# A minibinder against the putative metal-dependent hydrolase DJ90_1065

The binder covers a surface of the bacterial putative metal-dependent hydrolase DJ90_1065 made up of a proline- and glycine-containing loop, the helix leading into it and the protein's C-terminal end, along with a neighbouring patch of charged and aromatic residues. The 81-residue minibinder lays two helices over the first region and extends a long acidic tail across the second.

Target sequence: MDYRYPIGKFEFTGKISTAQREQWIREIETLPARMRQAVEGLSEDQLNLPYREGGWTLRQVVHHVADSHINAYTRFKLALTEDNPTIRPYFEDRWAELPDSMADIGVSLALLEALHQRWVILLKALSEADYERTFQHPESGTTTSLAYNLGTYAWHGNHHLAHITSLRTRLVL

Starting binder sequence: NPSELFRKVFDILMKILARIKKKLASVDADSESAKSAKKIEKFLIRILRFLNRFLRNNGGDGDDDDDFDDDFDDEFWDDSQ

Here is the predicted structure of the unmutated complex.
């Protein structure tokens, strides 16, 4: 089992269908509840276990998902209101070491619930043309469509959920 | 190599922790055996956290270097390893 990529990396080729987008929206919609369920019953000490050797603690994973999805949500709005905007990248590893990443996970679980409610309202309202809109990464020059980004973040939530559930299975937590 | 030694110790402690968790599932939560196992679990987790920070700082491939975010830093930090 690859503990870093328990569900593999996100890859998608070809045209992204309406049915595929609808499935990804459902995955995003249910993630906050699935995350809350995944951490249910873990002690404060158990939250400080790393999900793998050299990896983040489960506590950091929860806060990271909130940080990551705030950025993703913002990039959706930038691409919907500007023509191929250049997004601002962030240093995920450095954010995960800030003091609020050591806090009680309840604040980020609540943040995810509220953020995803607004995000899903937006995602369900977008047209096919809206999903073809793009944003650009400043260093690589890579452009990303909102349809592809939707799939990336449906995967991203599932990816980090699997970090938690995989550790719980390995350690009978 | 100190990092390889620390990885072996980490793996051993994870196996011990798994055995402690298995024992906790099989005994009465109020027993002296359960109380002792919980104390050992707490201690092991502290050691594992400490070992993990060392391993992360001295050769970790980092979680922020994953390809799942669309940030340019994933590519940059991977190359800097």
């Amino acid at each position: 089992m690859d503990y870093r990529y328990p569900i593999g990396k996100f890859e998608f080729t070809g045209k992204i269908s309406t049915a595929q987008r609808e499935q990804w929206i459902r995955e995003i919609e249910t993630l906050p509840a699935r995350m809350r369920q995944a951490v249910e019953g873990l002690s404060e000490d158990q939250l400080n276990l790393p999900y793998r050797e050299g990896g983040w603690t489960l506590r950091q994973v929860v806060h990271h998902v909130a940080d990551s999805h705030i950025n993703a949500y913002t990039r959706f709005k930038l691409a919907l209101t500007e023509d191929n905007p250049t997004i601002r990248p962030y240093f995920e590893d450095r954010w995960a070491e800030l003091p609020d990443s050591m806090a009680d996970i309840g604040v980020s679980l609540a943040l995810l619930e509220a953020l995803h409610q607004r995000w899903v309202i937006l995602l369900k309202a977008l047209s096919e043309a809206d999903y073809e809109r793009t944003f650009q990464h400043p260093e690589s020059g890579t452009t990303t469509s909102l349809a592809y980004n939707l799939g990336t973040y449906a995967w991203h939530g599932n990816h980090h959920l699997a970090h938690i559930t995989s550790l719980r299975t390995r350690l009978v937590l | 190599n100190p990092s390889e030694l620390f990885r072996k110790v980490f793996d051993i402690l994870m196996k011990i922790l798994a055995r402690i968790k298995k024992k906790l599932a099989s005994v009465d939560a109020d027993s002296e055996s359960a109380k002792s196992a919980k104390k050992i679990e707490k201690f092991l987790i502290r050691i594992l956290r400490f070992l993990n920070r060392f391993l992360r700082n001295n050769g970790g491939d980092g979680d922020d270097d994953d390809d799942f975010d669309d940030d340019f830093d994933d590519e940059f930090w991977d190359d800097s390893q």

All structures and binding outcomes here are computational estimates, and none has been measured. Each trial makes one change to the parent sequence, meaning the best design up to that point.

## Around target Arg4 and the Pro50 to Gly55 loop

Trial 1 makes D61L, and this form is predicted to perform worse against the target than the parent sequence. Binder Asp61, early in the tail, forms a salt bridge with target Arg4. Leucine cannot pair with that charge and finds no stable partner. The binder shifts, and its Asp71 gains a hydrogen bond to the backbone of target Tyr90, apparently too little to compensate. Asp61 stays.

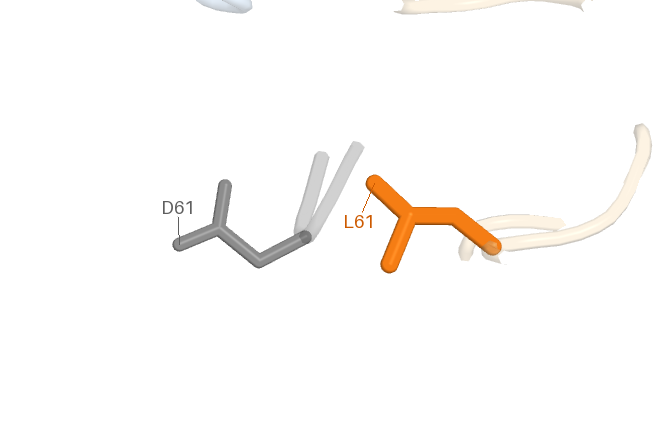
D61L, with the old side chain gray and the new one orange; target residues, blue in the close-ups, are too distant to appear here. These views use one predicted model apiece and draw its polar contacts as dashes; the description keeps to bonds found in a majority of the models.

In trial 2, the binder carrying N52L falls far short of the parent sequence in predicted binding. Asn52, on binder helix 2, rests against target Pro50 and Gly54 and hydrogen bonds to the backbone of Gly54 and Gly55. Glycines leave the main chain accessible to a small amide, whereas leucine, though similar in size, has no polar group to offer. Losing those bonds is the likely cause, but the variant cannot be placed reliably on the target. The change is dropped.

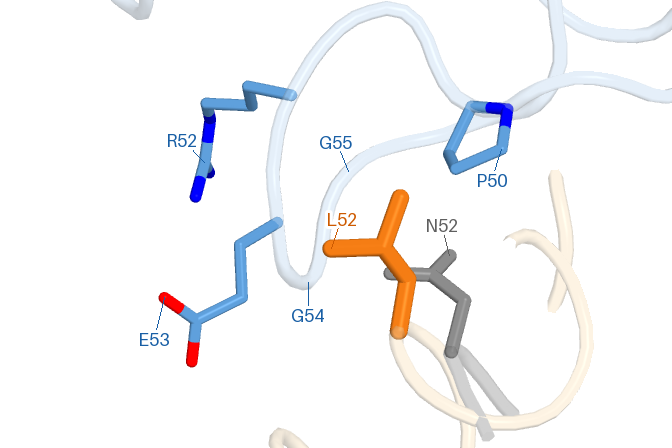
N52L laid onto the earlier pose, beside target Pro50, Arg52, Glu53, Gly54 and Gly55.

With F10L, in trial 3, the binder is expected to bind less strongly than the parent sequence. Phe10, on binder helix 1, lies against target Pro50 and Glu53, while leucine only grazes Glu53. Aromatic rings pack well on proline, and the smaller side chain probably leaves that surface poorly covered. The binder moves, losing the salt bridges from its Arg7 and Asp61 to target Glu53 and Arg4, although its Lys21 and Arg56 gain packing on target Val172 and Gly55. Phe10 is retained.

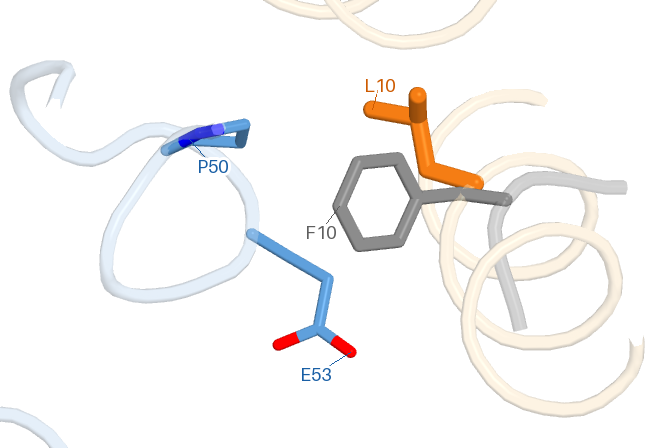
F10L beside target Pro50 and Glu53.

## The middle of the tail and the face of helix 1

Trial 4 makes F68L, and its computed performance is on a par with the parent sequence. Binder Phe68 sits against target Trp155 and His156, but leucine keeps no lasting contact. As the pose adjusts, binder Asp69 also moves away from the like charge of target Glu92. Either the aromatic contact contributes little or the relieved repulsion offsets its loss. The change is not kept.

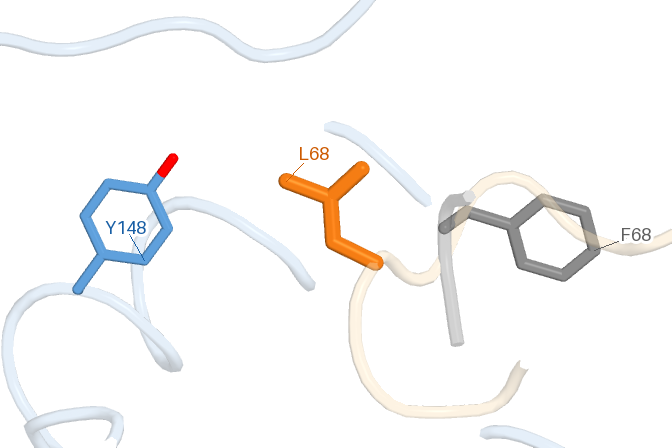
F68L near target Tyr148, with the old binder laid onto the new pose.

The binder carrying D69Y, in trial 5, matches the parent sequence in predicted binding. The change removes the close approach of binder Asp69 to target Glu92, but tyrosine settles on nothing. In the shifted pose, the backbones of binder Asp61 and Gly62 gain hydrogen bonds to target Arg4 and Arg52 respectively, while binder Asp66 loses its salt bridge to Arg4. The tail seems to trade comparable interactions, and Asp69 stays.

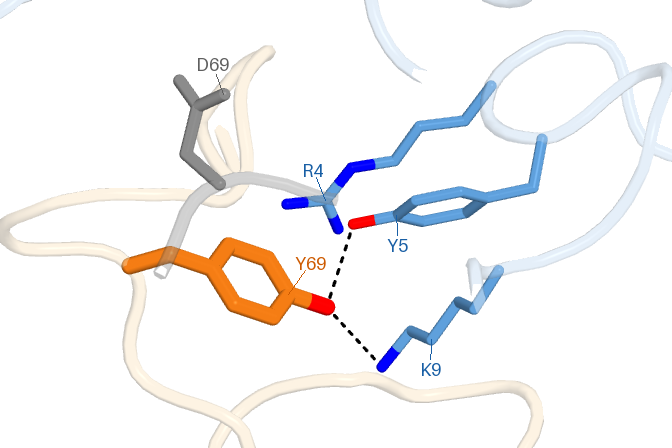
D69Y near target Arg4, Tyr5 and Lys9, with the old binder laid onto the new pose.

Changed by F10R in trial 6, the binder is predicted to bind far less strongly than the parent sequence. No dependable bound arrangement emerges, so the explanation rests on the old contacts: a flexible, charged side chain replaces the ring covering target Pro50 and Glu53. Arginine might seem a natural partner for the glutamate, but this result and F10L together suggest that the site favors broad nonpolar packing. The change is discarded.

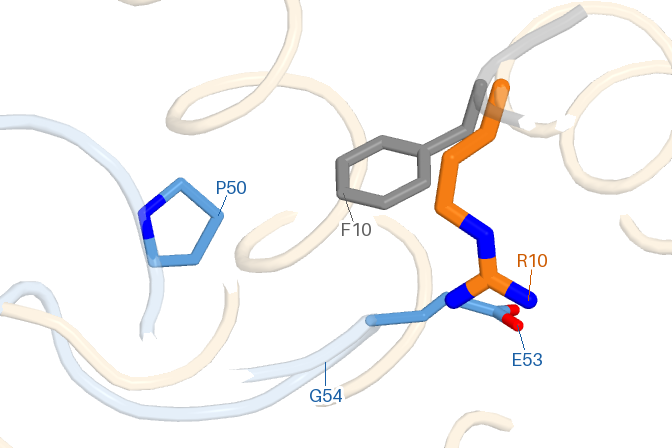
F10R laid onto the earlier pose, beside target Pro50, Glu53 and Gly54.

## Helix 2, the outer tail and the target's C terminus

Trial 7 makes R49Y, and this form is predicted to perform better against the target than the parent sequence. Arg49, on binder helix 2, leans on target Asn48. Tyrosine keeps that contact and also reaches Thr57, so it touches residues at both ends of the target loop. A rigid ring plausibly covers this uncharged patch better than a flexible cation. The pose shifts, and binder Asp66 loses its salt bridge to target Arg4. R49Y joins the parent sequence.

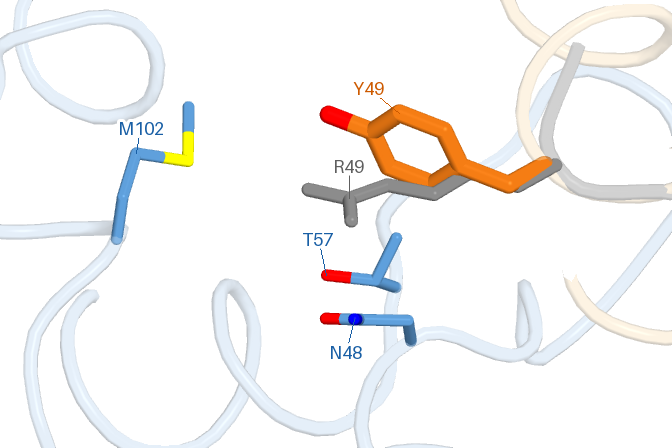
R49Y beside target Asn48, Thr57 and Met102.

In trial 8, the binder carrying F76S equals the new parent sequence in modelled binding. Binder Phe76, far along the tail, only brushes target His137, and serine makes no persistent contact. A salt bridge from binder Arg56 to target Glu97 also disappears. The ring appears to contribute little, and the change is not adopted.

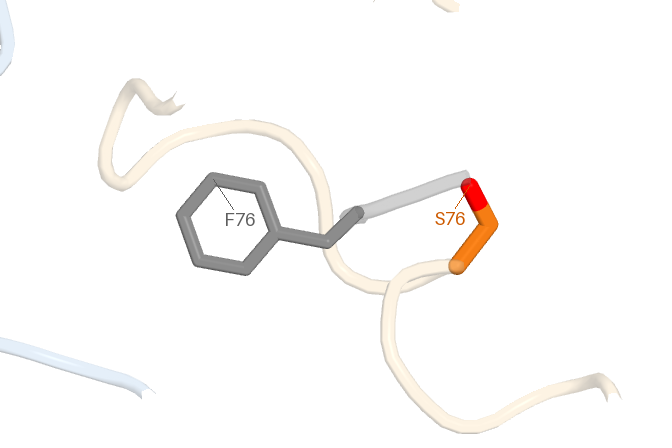
F76S, with the old binder laid onto the new pose and no target residue near enough to draw.

With K21R, in trial 9, the binder is expected to bind more strongly than the parent sequence. Lys21, on binder helix 1, lies along target Leu171 and Leu173. Arginine keeps these contacts, adds Val172 and hydrogen bonds to that residue's backbone. Elsewhere, the backbone of binder Asp63 gains a hydrogen bond to target Asp93. The longer side chain may fit the target's C terminus more fully, though the gain cannot be assigned to any one contact. K21R is carried forward with R49Y.

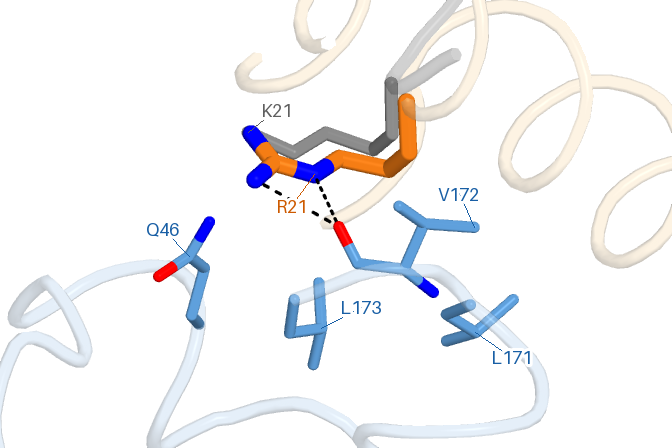
K21R beside target Gln46, Leu171, Val172 and Leu173.

## The tail from Asp70 outward

Trial 10 makes W77S, a form whose predicted performance is level with the parent sequence. Binder Trp77 has no settled partner, and serine only skims target Tyr148. The pose moves, and the backbone bond from binder Asp63 to target Asp93 is lost. A large aromatic residue presumably adds little without a surface to rest on. The change is not kept.

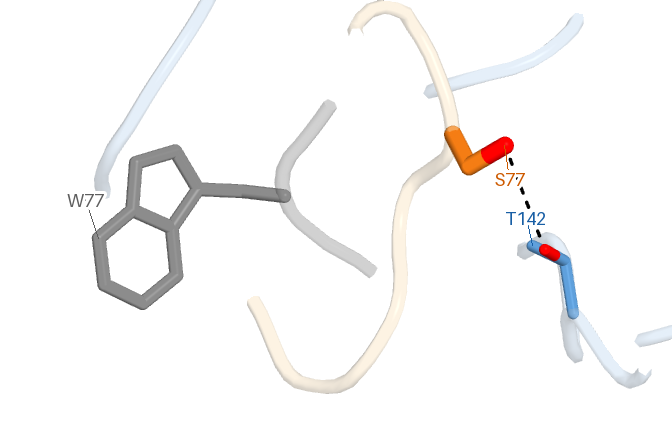
W77S near target Thr142, with the old binder laid onto the new pose.

The binder carrying D70Q, in trial 11, is computed to bind about as well as the parent sequence. Binder Asp70 makes only glancing contact with target Glu139. In a shifted pose, glutamine makes similarly faint contact with the target's Tyr5, Lys9, Phe10 and Trp155, and binder Asp63 again loses its bond to target Asp93. Such different neighbours suggest a loosely positioned segment. Asp70 stays.

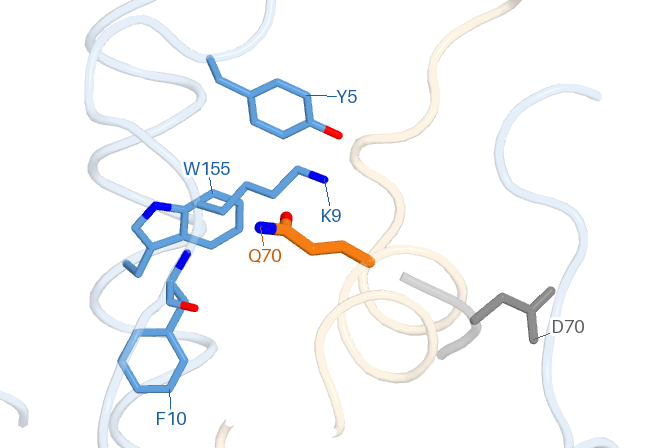
D70Q near target Tyr5, Lys9, Phe10 and Trp155, with the old binder laid onto the new pose.

Changed by D73G in trial 12, the binder is expected to bind about as strongly as the parent sequence. Binder Asp73 scarcely reaches target Ser140, and glycine holds no contact. The pose shifts and the bond from binder Asp63 to target Asp93 drops out, again at no evident cost. The side chain looks dispensable, but removing it gains nothing, so the parent sequence stands.

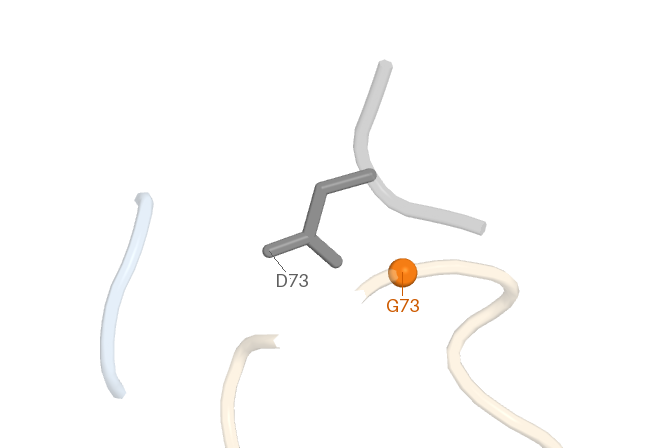
D73G, with the old binder laid onto the new pose and no target residue within drawing range.

## The target's C terminus and the inner tail

Trial 13 makes R21E, and this form is predicted to perform on a par with the parent sequence. Glutamate keeps the packing on target Leu173 but gives up arginine's contacts with Leu171 and Val172, including the hydrogen bond. As the binder shifts, its Phe72 comes to rest on target Phe91 and its Asp63 loses the bond to target Asp93. Neither positive charge nor the Val172 bond therefore seems essential, and the local contacts do not explain why glutamate matches arginine when lysine does not. Arg21 is retained.

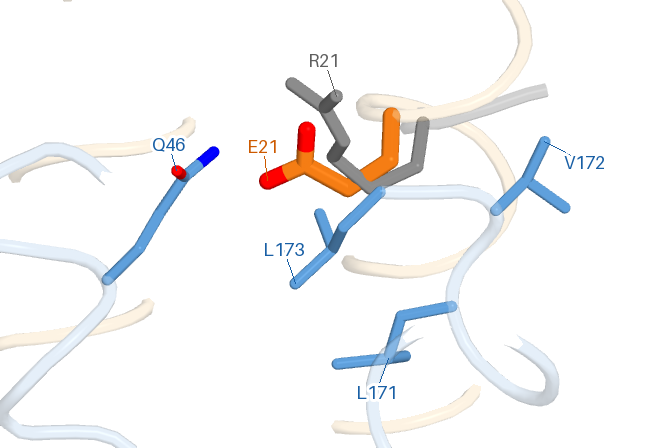
R21E beside target Gln46, Leu171, Val172 and Leu173.

In trial 14, the binder carrying D63Y underperforms the parent sequence in predicted binding. Binder Asp63 forms a salt bridge with target Arg52, hydrogen bonds to Tyr51 and the backbone of Trp56, and nestles against Tyr51, Gly55 and Trp56. Its own backbone bonds to target Asp93, despite their like charges. Tyrosine replaces all this with a bond from its backbone to target Arg4. The site probably needs a compact carboxylate, which a bulky neutral ring cannot mimic. Asp63 stays.

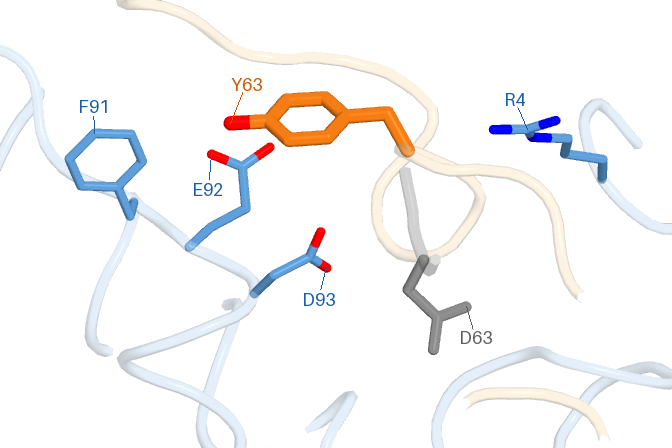
D63Y near target Arg4, Phe91, Glu92 and Asp93, with the old binder laid onto the new pose.

## Acidic residues of the outer tail

With D71H, in trial 15, the binder is predicted to bind about as strongly as the parent sequence. Neither aspartate nor histidine holds a steady contact from this tail position, although the pose shifts. With no partner, the side chain's charge and shape seem to matter little. The change is set aside.

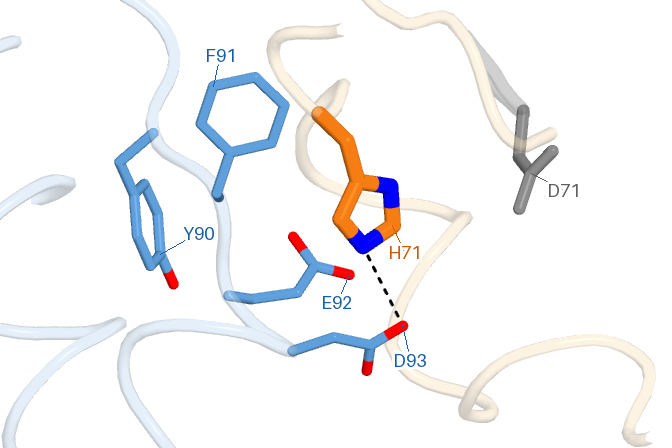
D71H near target Tyr90, Phe91, Glu92 and Asp93, with the old binder laid onto the new pose.

Trial 16 makes E75D, whose modelled performance is much the same as that of the parent sequence. The change shortens a binder side chain by one methylene group and preserves its charge, and neither version engages the target consistently. Glu75 stays.

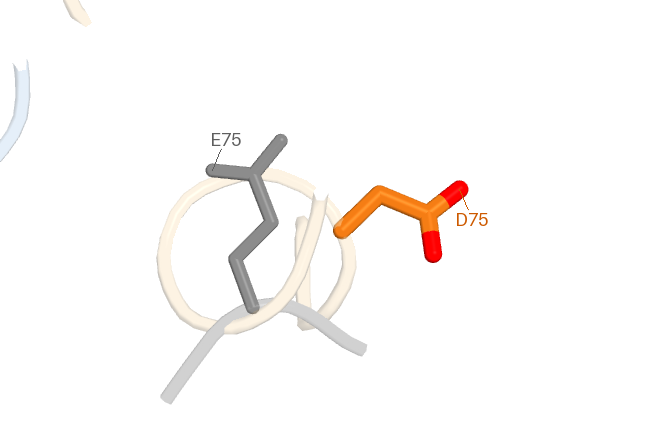
E75D, with the old binder laid onto the new pose and no target residue close enough to appear.

## Beside target Glu53 and Arg52

The binder carrying R7L, in trial 17, matches the parent sequence in computed binding. Arg7, on binder helix 1, both lies against target Glu53 and forms a salt bridge with it, while leucine keeps only the packing. Binder Leu55 loses contact with Glu53, binder Asp63 loses its bond to target Asp93, and binder Asp70 approaches the like charge of target Glu92. Packing may matter more here than charge pairing, which often yields little when water competes. Arg7 is kept.

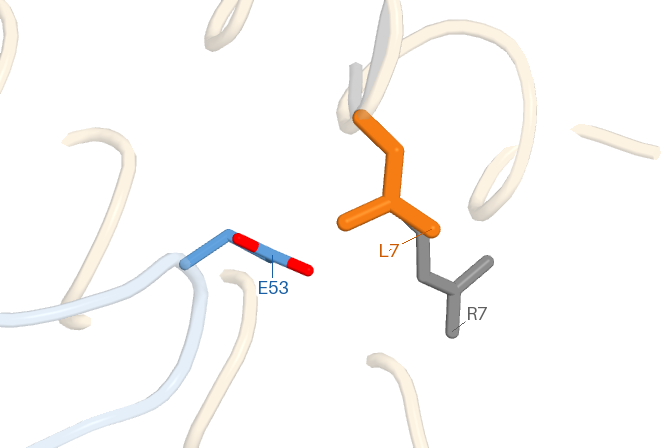
R7L beside target Glu53.

Changed by G62V in trial 18, the binder is expected to bind about as well as the parent sequence. The backbone of binder Gly62 hydrogen bonds to target Arg4 and Arg52, whereas valine rests against target Asp93. Binder Asp63 loses its bond to Asp93, but the backbone of binder Asp64 bonds to target Tyr5, and binder Asp65 meets target His160. The tail appears to compensate by rearranging, and the change is not adopted.

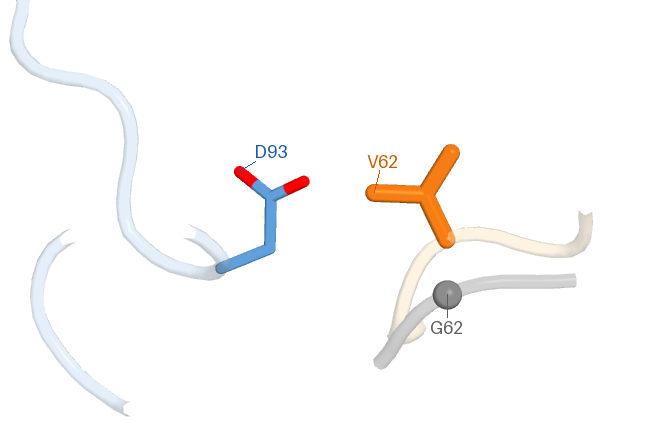
G62V beside target Asp93.

## The whole interface

The best design is R49Y+K21R, which is predicted to bind far better than the starting design and has a confidently modelled interface.

Final binder sequence: NPSELFRKVFDILMKILARIRKKLASVDADSESAKSAKKIEKFLIRILYFLNRFLRNNGGDGDDDDDFDDDFDDEFWDDSQ

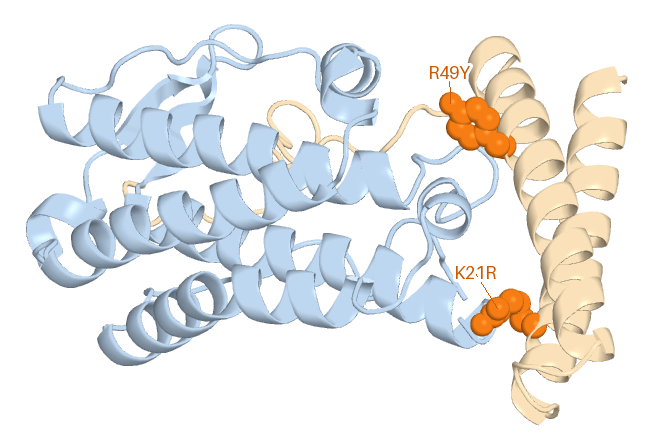
The final complex, with the target pale blue, the binder pale orange and the changed side chains, Arg21 and Tyr49, as orange spheres.

The predictions favor a binder that surrounds the target loop from Pro50 to Trp56. Three binder positions appear to carry this interface: an aromatic ring at 10 against target Pro50, a small amide at 52 bonding to the backbone of target Gly54 and Gly55, and a short carboxylate at 63 engaging target Tyr51 and Arg52.

Around that centre, they favor tyrosine at binder position 49, spanning target Asn48 and Thr57, and arginine over lysine at 21, although glutamate does about as well as arginine. Aspartate is preferred to leucine at 61 in the starting design, even though its salt bridge is not among the final contacts.

The changes to avoid, by these predictions, are leucine or arginine at binder position 10, leucine at 52 or 61, and tyrosine at 63. Positions 7 and 62 and the tested tail positions from 68 onward tolerate the single changes tried without benefiting from them. Overall, the predictions favor preserving the close fit to the target loop and extending the contacts made by the two helices.